Designing a minibinder against a DUF3782 domain-containing protein

The target is a DUF3782 domain-containing protein from Candidatus Marsarchaeota, possibly just one domain of it: MSLAEKLIEELEKSPELAERFKKIIQSAALDAIATEQRLLRSDFNRLLEEMKKIAQEQTKLRVDFTKIVEEQKSLREDFNKLREDFNKMLLEISELKKGYGRLERRIESTFNAMISGLTDLSKYAGLTLEDFTRKILENYLKGMGVLPSDRSLRSETIDSEQIDIFCEDPAIVGEVTAYAESTKEAEKLLKKASVVRQKLGKEPKKYLLVMTTNKQVYKDIQKISEENEIELIVGRVV

The starting binder has 75 residues: MSREFIEEIFSEEEMDEIVDEFEERMGEELDEEEREFVLGMYAFASMFGFDREIAASSYDFFREVLEEFRRRRRR

The site is largely helical and hydrophobic, running from target S109 to G143, with strand and loop residues such as L209, M211 and I233 alongside. The binder meets it mainly through its third and fourth helices and the loop between them. Every residue numbered above 100 belongs to the target, and the rest to the binder. All structures here are computed, and each effect on binding is a model's judgment of the interface, not a measurement.

In step 1, I54T is predicted to be tolerated, with no real gain. The fourth-helix residue lies against target Y140 as either isoleucine or the smaller, more polar threonine, and binder F50 now reaches that tyrosine too. The starting design is retained.

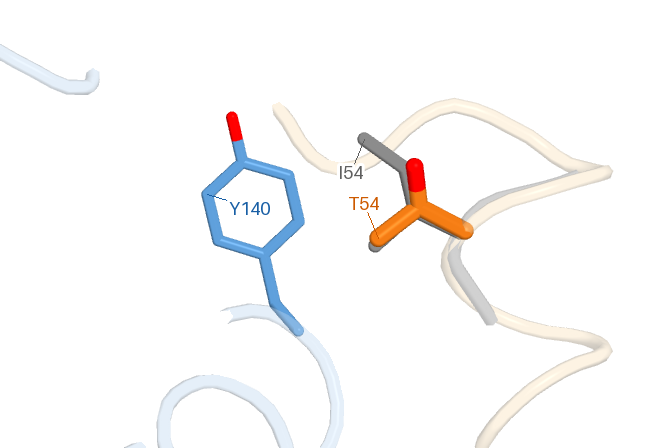
I54T beside target Y140, with the old side chain gray, the new one orange and target residues blue, as in all the close-ups. These views use one predicted model apiece and draw its polar contacts as dashes; the text goes by what most predictions agree on, which may be fewer bonds.

Step 2, F62Y, is less likely to bind, by the model. F62, on the fourth helix, rests on target F132 and I136, whereas the tyrosine variant cannot be placed with confidence. These nonpolar neighbors probably offer the added hydroxyl no partner, and the mutation is dropped.

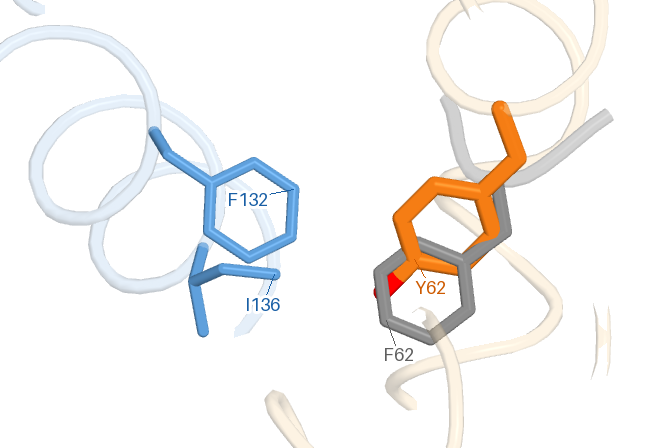
F62Y with target F132 and I136.

Step 3 tries M1G+F50N, which underperforms in silico and is discarded. Binder M1 had made a backbone hydrogen bond to target D120, and the loop residue F50 had sat among I136, L137, L209 and I233. The variant has no reliable pose. Asparagine seems ill suited to so oily a pocket, but either mutation could be responsible.

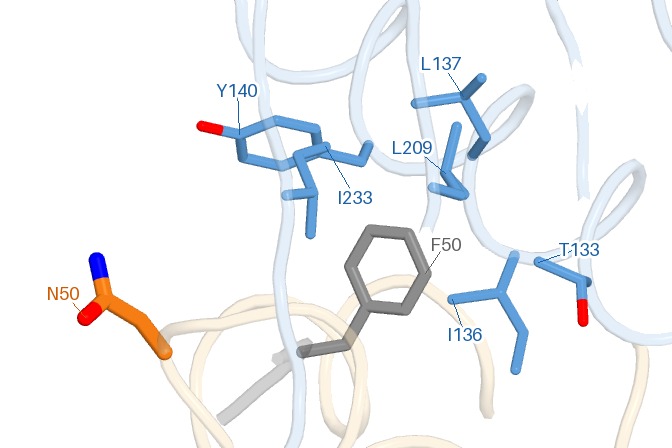
F50N, laid onto the earlier design's pose, with target T133, I136, L137, Y140, L209 and I233.

F69W, in step 4, scores about level with the best design so far and is not adopted. Both rings, projecting from the fourth helix, lie on target Y124. Binder F37 loses its own contact with that tyrosine, so the larger ring may just trade one contact for another.

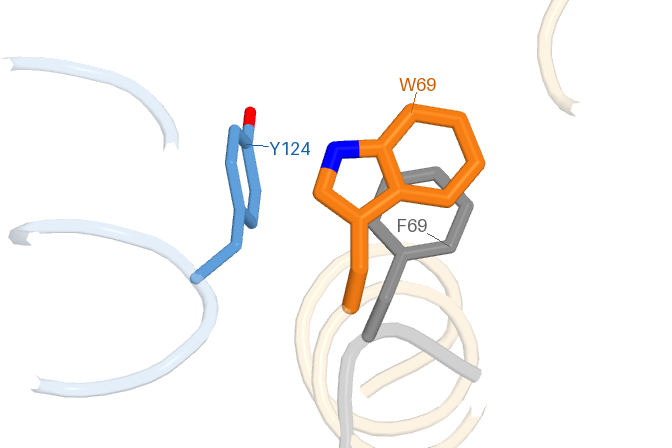
F69W next to target Y124.

In step 5, E68K is predicted to be advantageous. The fourth-helix glutamate only grazed target Y124 and A125, while lysine settles against A125, as does binder V65. No salt bridge appears, so the benefit may come from closer packing at this end of the helix, though charge could also matter. E68K is carried forward.

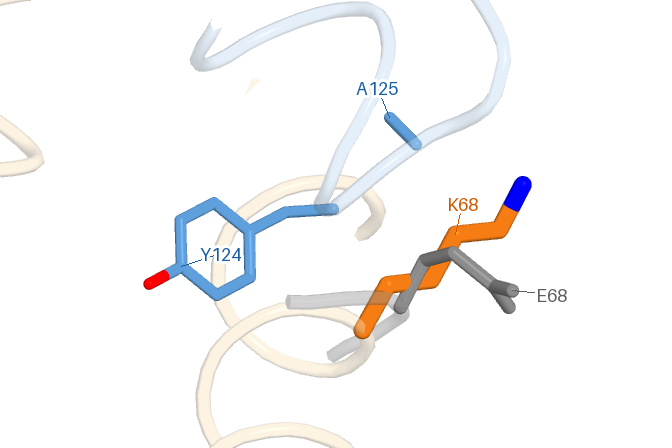
E68K with target Y124 and A125.

Step 6, F48K, scores far below the best design so far. F48, on the third helix, was nestled among target L129, T133, V176 and M211, and with lysine the model finds no convincing pose. Burying a charge in mostly nonpolar surroundings is costly, which likely explains the result. Phenylalanine stays.

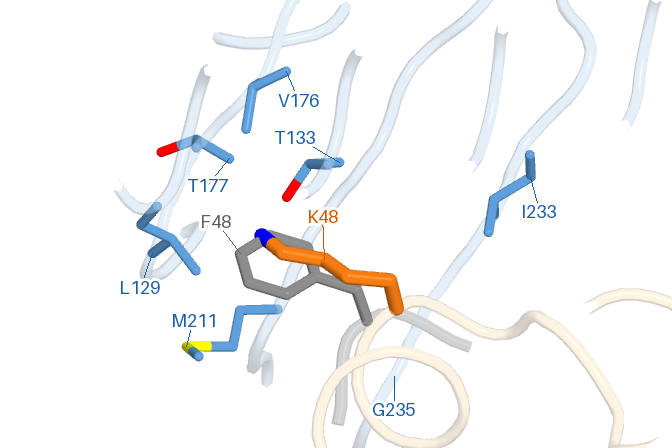
F48K among target L129, T133, V176, T177, M211, I233 and G235.

M41F, in step 7, is predicted to be damaging. The third-helix methionine had only brushed target F132, and the new ring rests on it. However, binder M47 loses A113, F50 loses T133, and M1 gives up a backbone hydrogen bond to S116 while gaining G117. The rigid ring may nudge the binder out of position, and it is not kept.

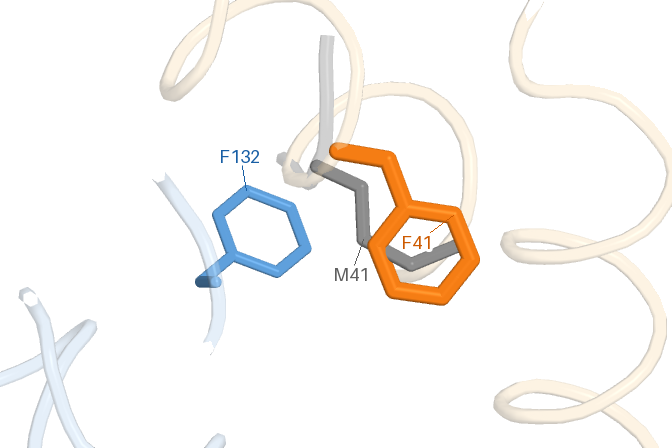
M41F beside target F132.

Step 8 pairs F37M+M47F, both on the third helix, and is less likely to bind, by the model. M37 still touches target Y124, while F47 keeps M114 and M211 but swaps A113 for R236. M1 and F50 shift as in the previous step, and binder F5 gains M114. The blame cannot be divided, and both mutations are dropped.

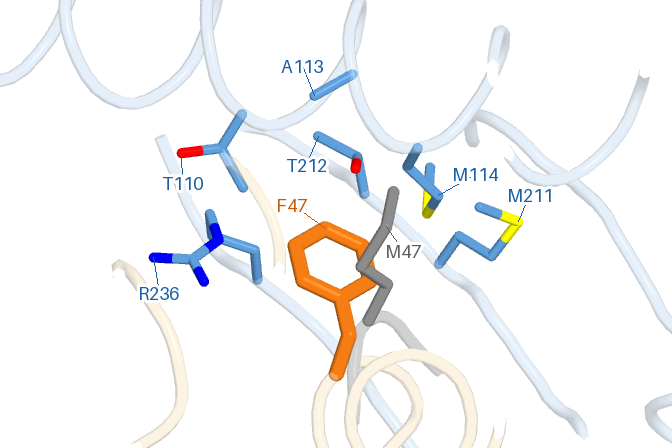
M47F with target T110, A113, M114, M211, T212 and R236.

In step 9, S57F outperforms the best design so far in silico. The small fourth-helix serine scarcely reached target N139 and Y140, but phenylalanine covers both and extends to G143. Glycine has no side chain, which plausibly leaves room for a ring to lie against the target helix. S57F joins E68K.

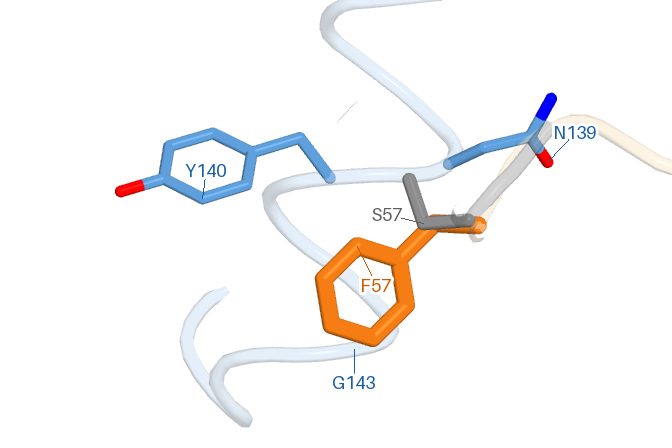
S57F against target N139, Y140 and G143.

Step 10, F62L, is predicted to be severely damaging and is rejected. Leucine holds on to target F132 but loses I136. Taken with F62Y, this suggests a space that needs the full reach of a ring yet has no place for a hydroxyl.

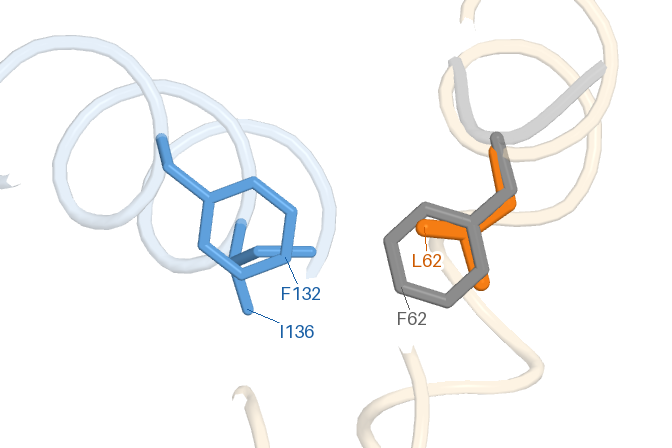
F62L with target F132 and I136.

K68L, in step 11, makes no clear difference in silico. Leucine leans on target A125 just as lysine does. Binder A45 gains F132, while M41 loses it and F48 loses V210. A positive charge thus seems unnecessary at position 68, and nonpolar contact may be enough. Lysine remains.

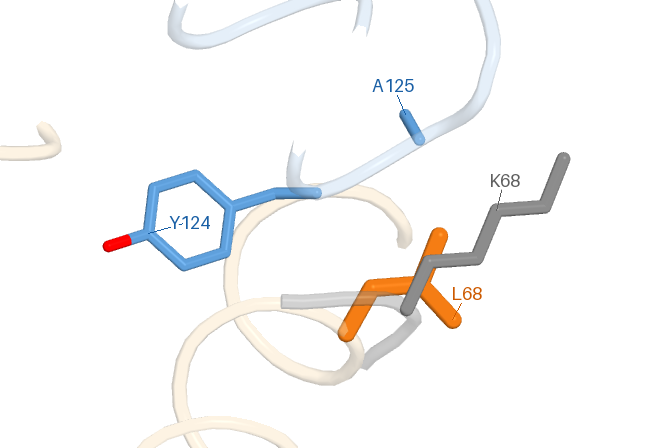
K68L with target Y124 and A125.

Step 12 brings F37G+F61Y, which scores far below the best design so far. Glycine gives up the contact with target Y124, while Y61, on the fourth helix, keeps L127, F132 and K135. New polar links, a salt bridge from binder E8 to R106 and a hydrogen bond from R72 to the Y124 backbone, do not compensate. Glycine may also weaken the third helix, but the added hydroxyl cannot be ruled out as a cause. Neither mutation is kept.

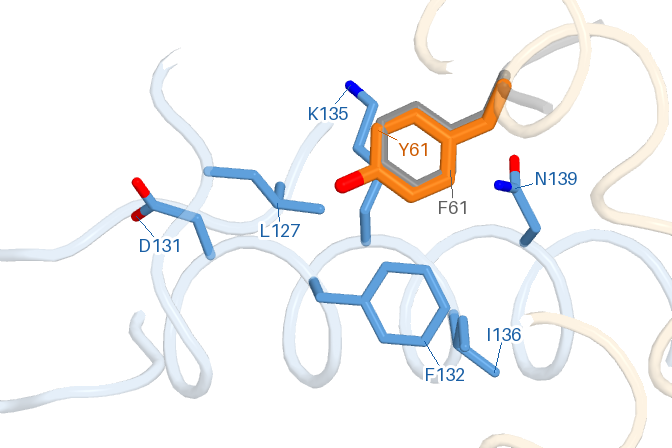
F61Y among target L127, D131, F132, K135, I136 and N139.

In step 13, F5Y+F48L is more likely to bind, by the model. On the first helix, F5 touched only target A113, whereas tyrosine also reaches S109 and R236, polar neighbors that could suit its hydroxyl. L48 keeps L129, T133 and M211, lets go of V176 and V210, and gains F132, which binder M41 loses. Unlike lysine, leucine keeps this pocket nonpolar. Both mutations are carried forward, with their separate contributions unknown.

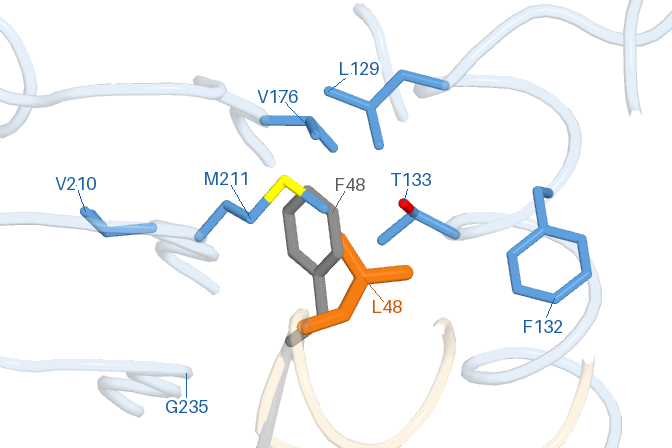
F48L with target L129, F132, T133, V176, V210, M211 and G235.

S58Q, in step 14, underperforms in silico. The fourth-helix serine touches and hydrogen bonds to target N139. Glutamine does the same, and adds both packing on I136 and a hydrogen bond to its backbone. These contacts do not explain the decline, and serine stays.

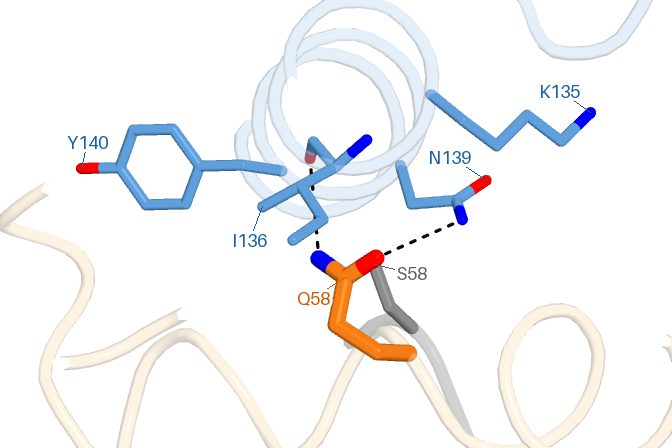
S58Q with target K135, I136, N139 and Y140.

Step 15, M1T, is predicted to be damaging. The binder's terminal methionine lay on target A113 and made backbone hydrogen bonds to S116 and D120, while threonine keeps no stable contact. The longer side chain may hold the terminus where those bonds can form, so methionine is retained.

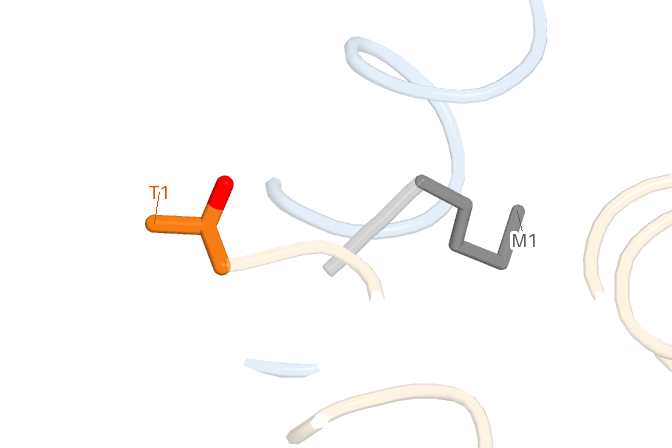
M1T, with the old binder laid onto the new pose and no target residue close enough to draw.

In step 16, M41L scores above the best design so far and is kept. Methionine skimmed target F132, and leucine lightly touches both L121 and F132. Such faint contacts explain little. Leucine may steady the third helix without the bulk of phenylalanine.

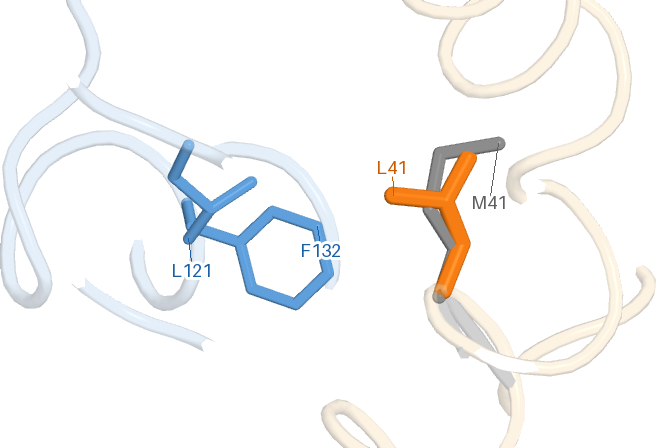
M41L near target L121 and F132.

The best design overall is F5Y+M41L+F48L+S57F+E68K. It scores far above the start in silico, and its interface is confidently predicted: MSREYIEEIFSEEEMDEIVDEFEERMGEELDEEEREFVLGLYAFASMLGFDREIAAFSYDFFREVLEKFRRRRRR

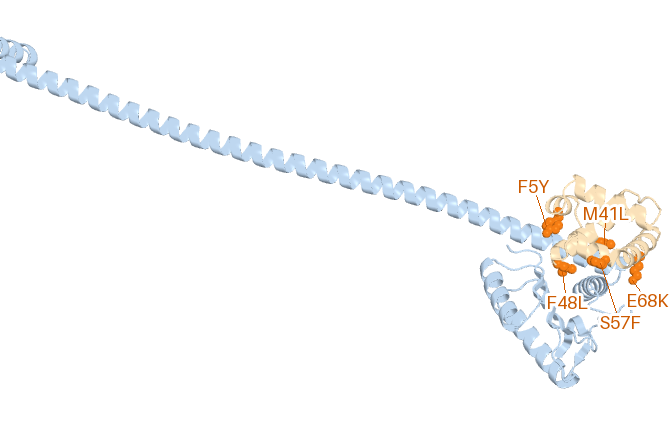
The final complex, with the target pale blue, the binder pale orange and side chains that differ from the start as orange spheres.

The predictions favor a hydrophobic center built around target F132. Binder F44, never mutated here, spans G117 to M211 alongside M47, while L48, F61 and F62 also press on F132 and F50 fills the pocket by I136, L137, L209 and I233. Position 62 does best with phenylalanine, position 48 with a nonpolar side chain, and position 41 with leucine.

Around that center, the model favors a ring at 57 over target N139, Y140 and G143, serine at 58, and lysine or leucine at 68 against A125. Binder F37, F69 and R72 gather around target Y124. At the binder's N-terminus, M1 hydrogen bonds to S116 and D120, while Y5 and E8 make polar links to R236. Positions 54 and 69 appear to allow some variation.

The predictions argue against a charge at 48, tyrosine or leucine at 62, phenylalanine at 41, glutamine at 58 and threonine at 1. Glycine at 37 and asparagine at 50 are also suspect, though each was tried only with another mutation.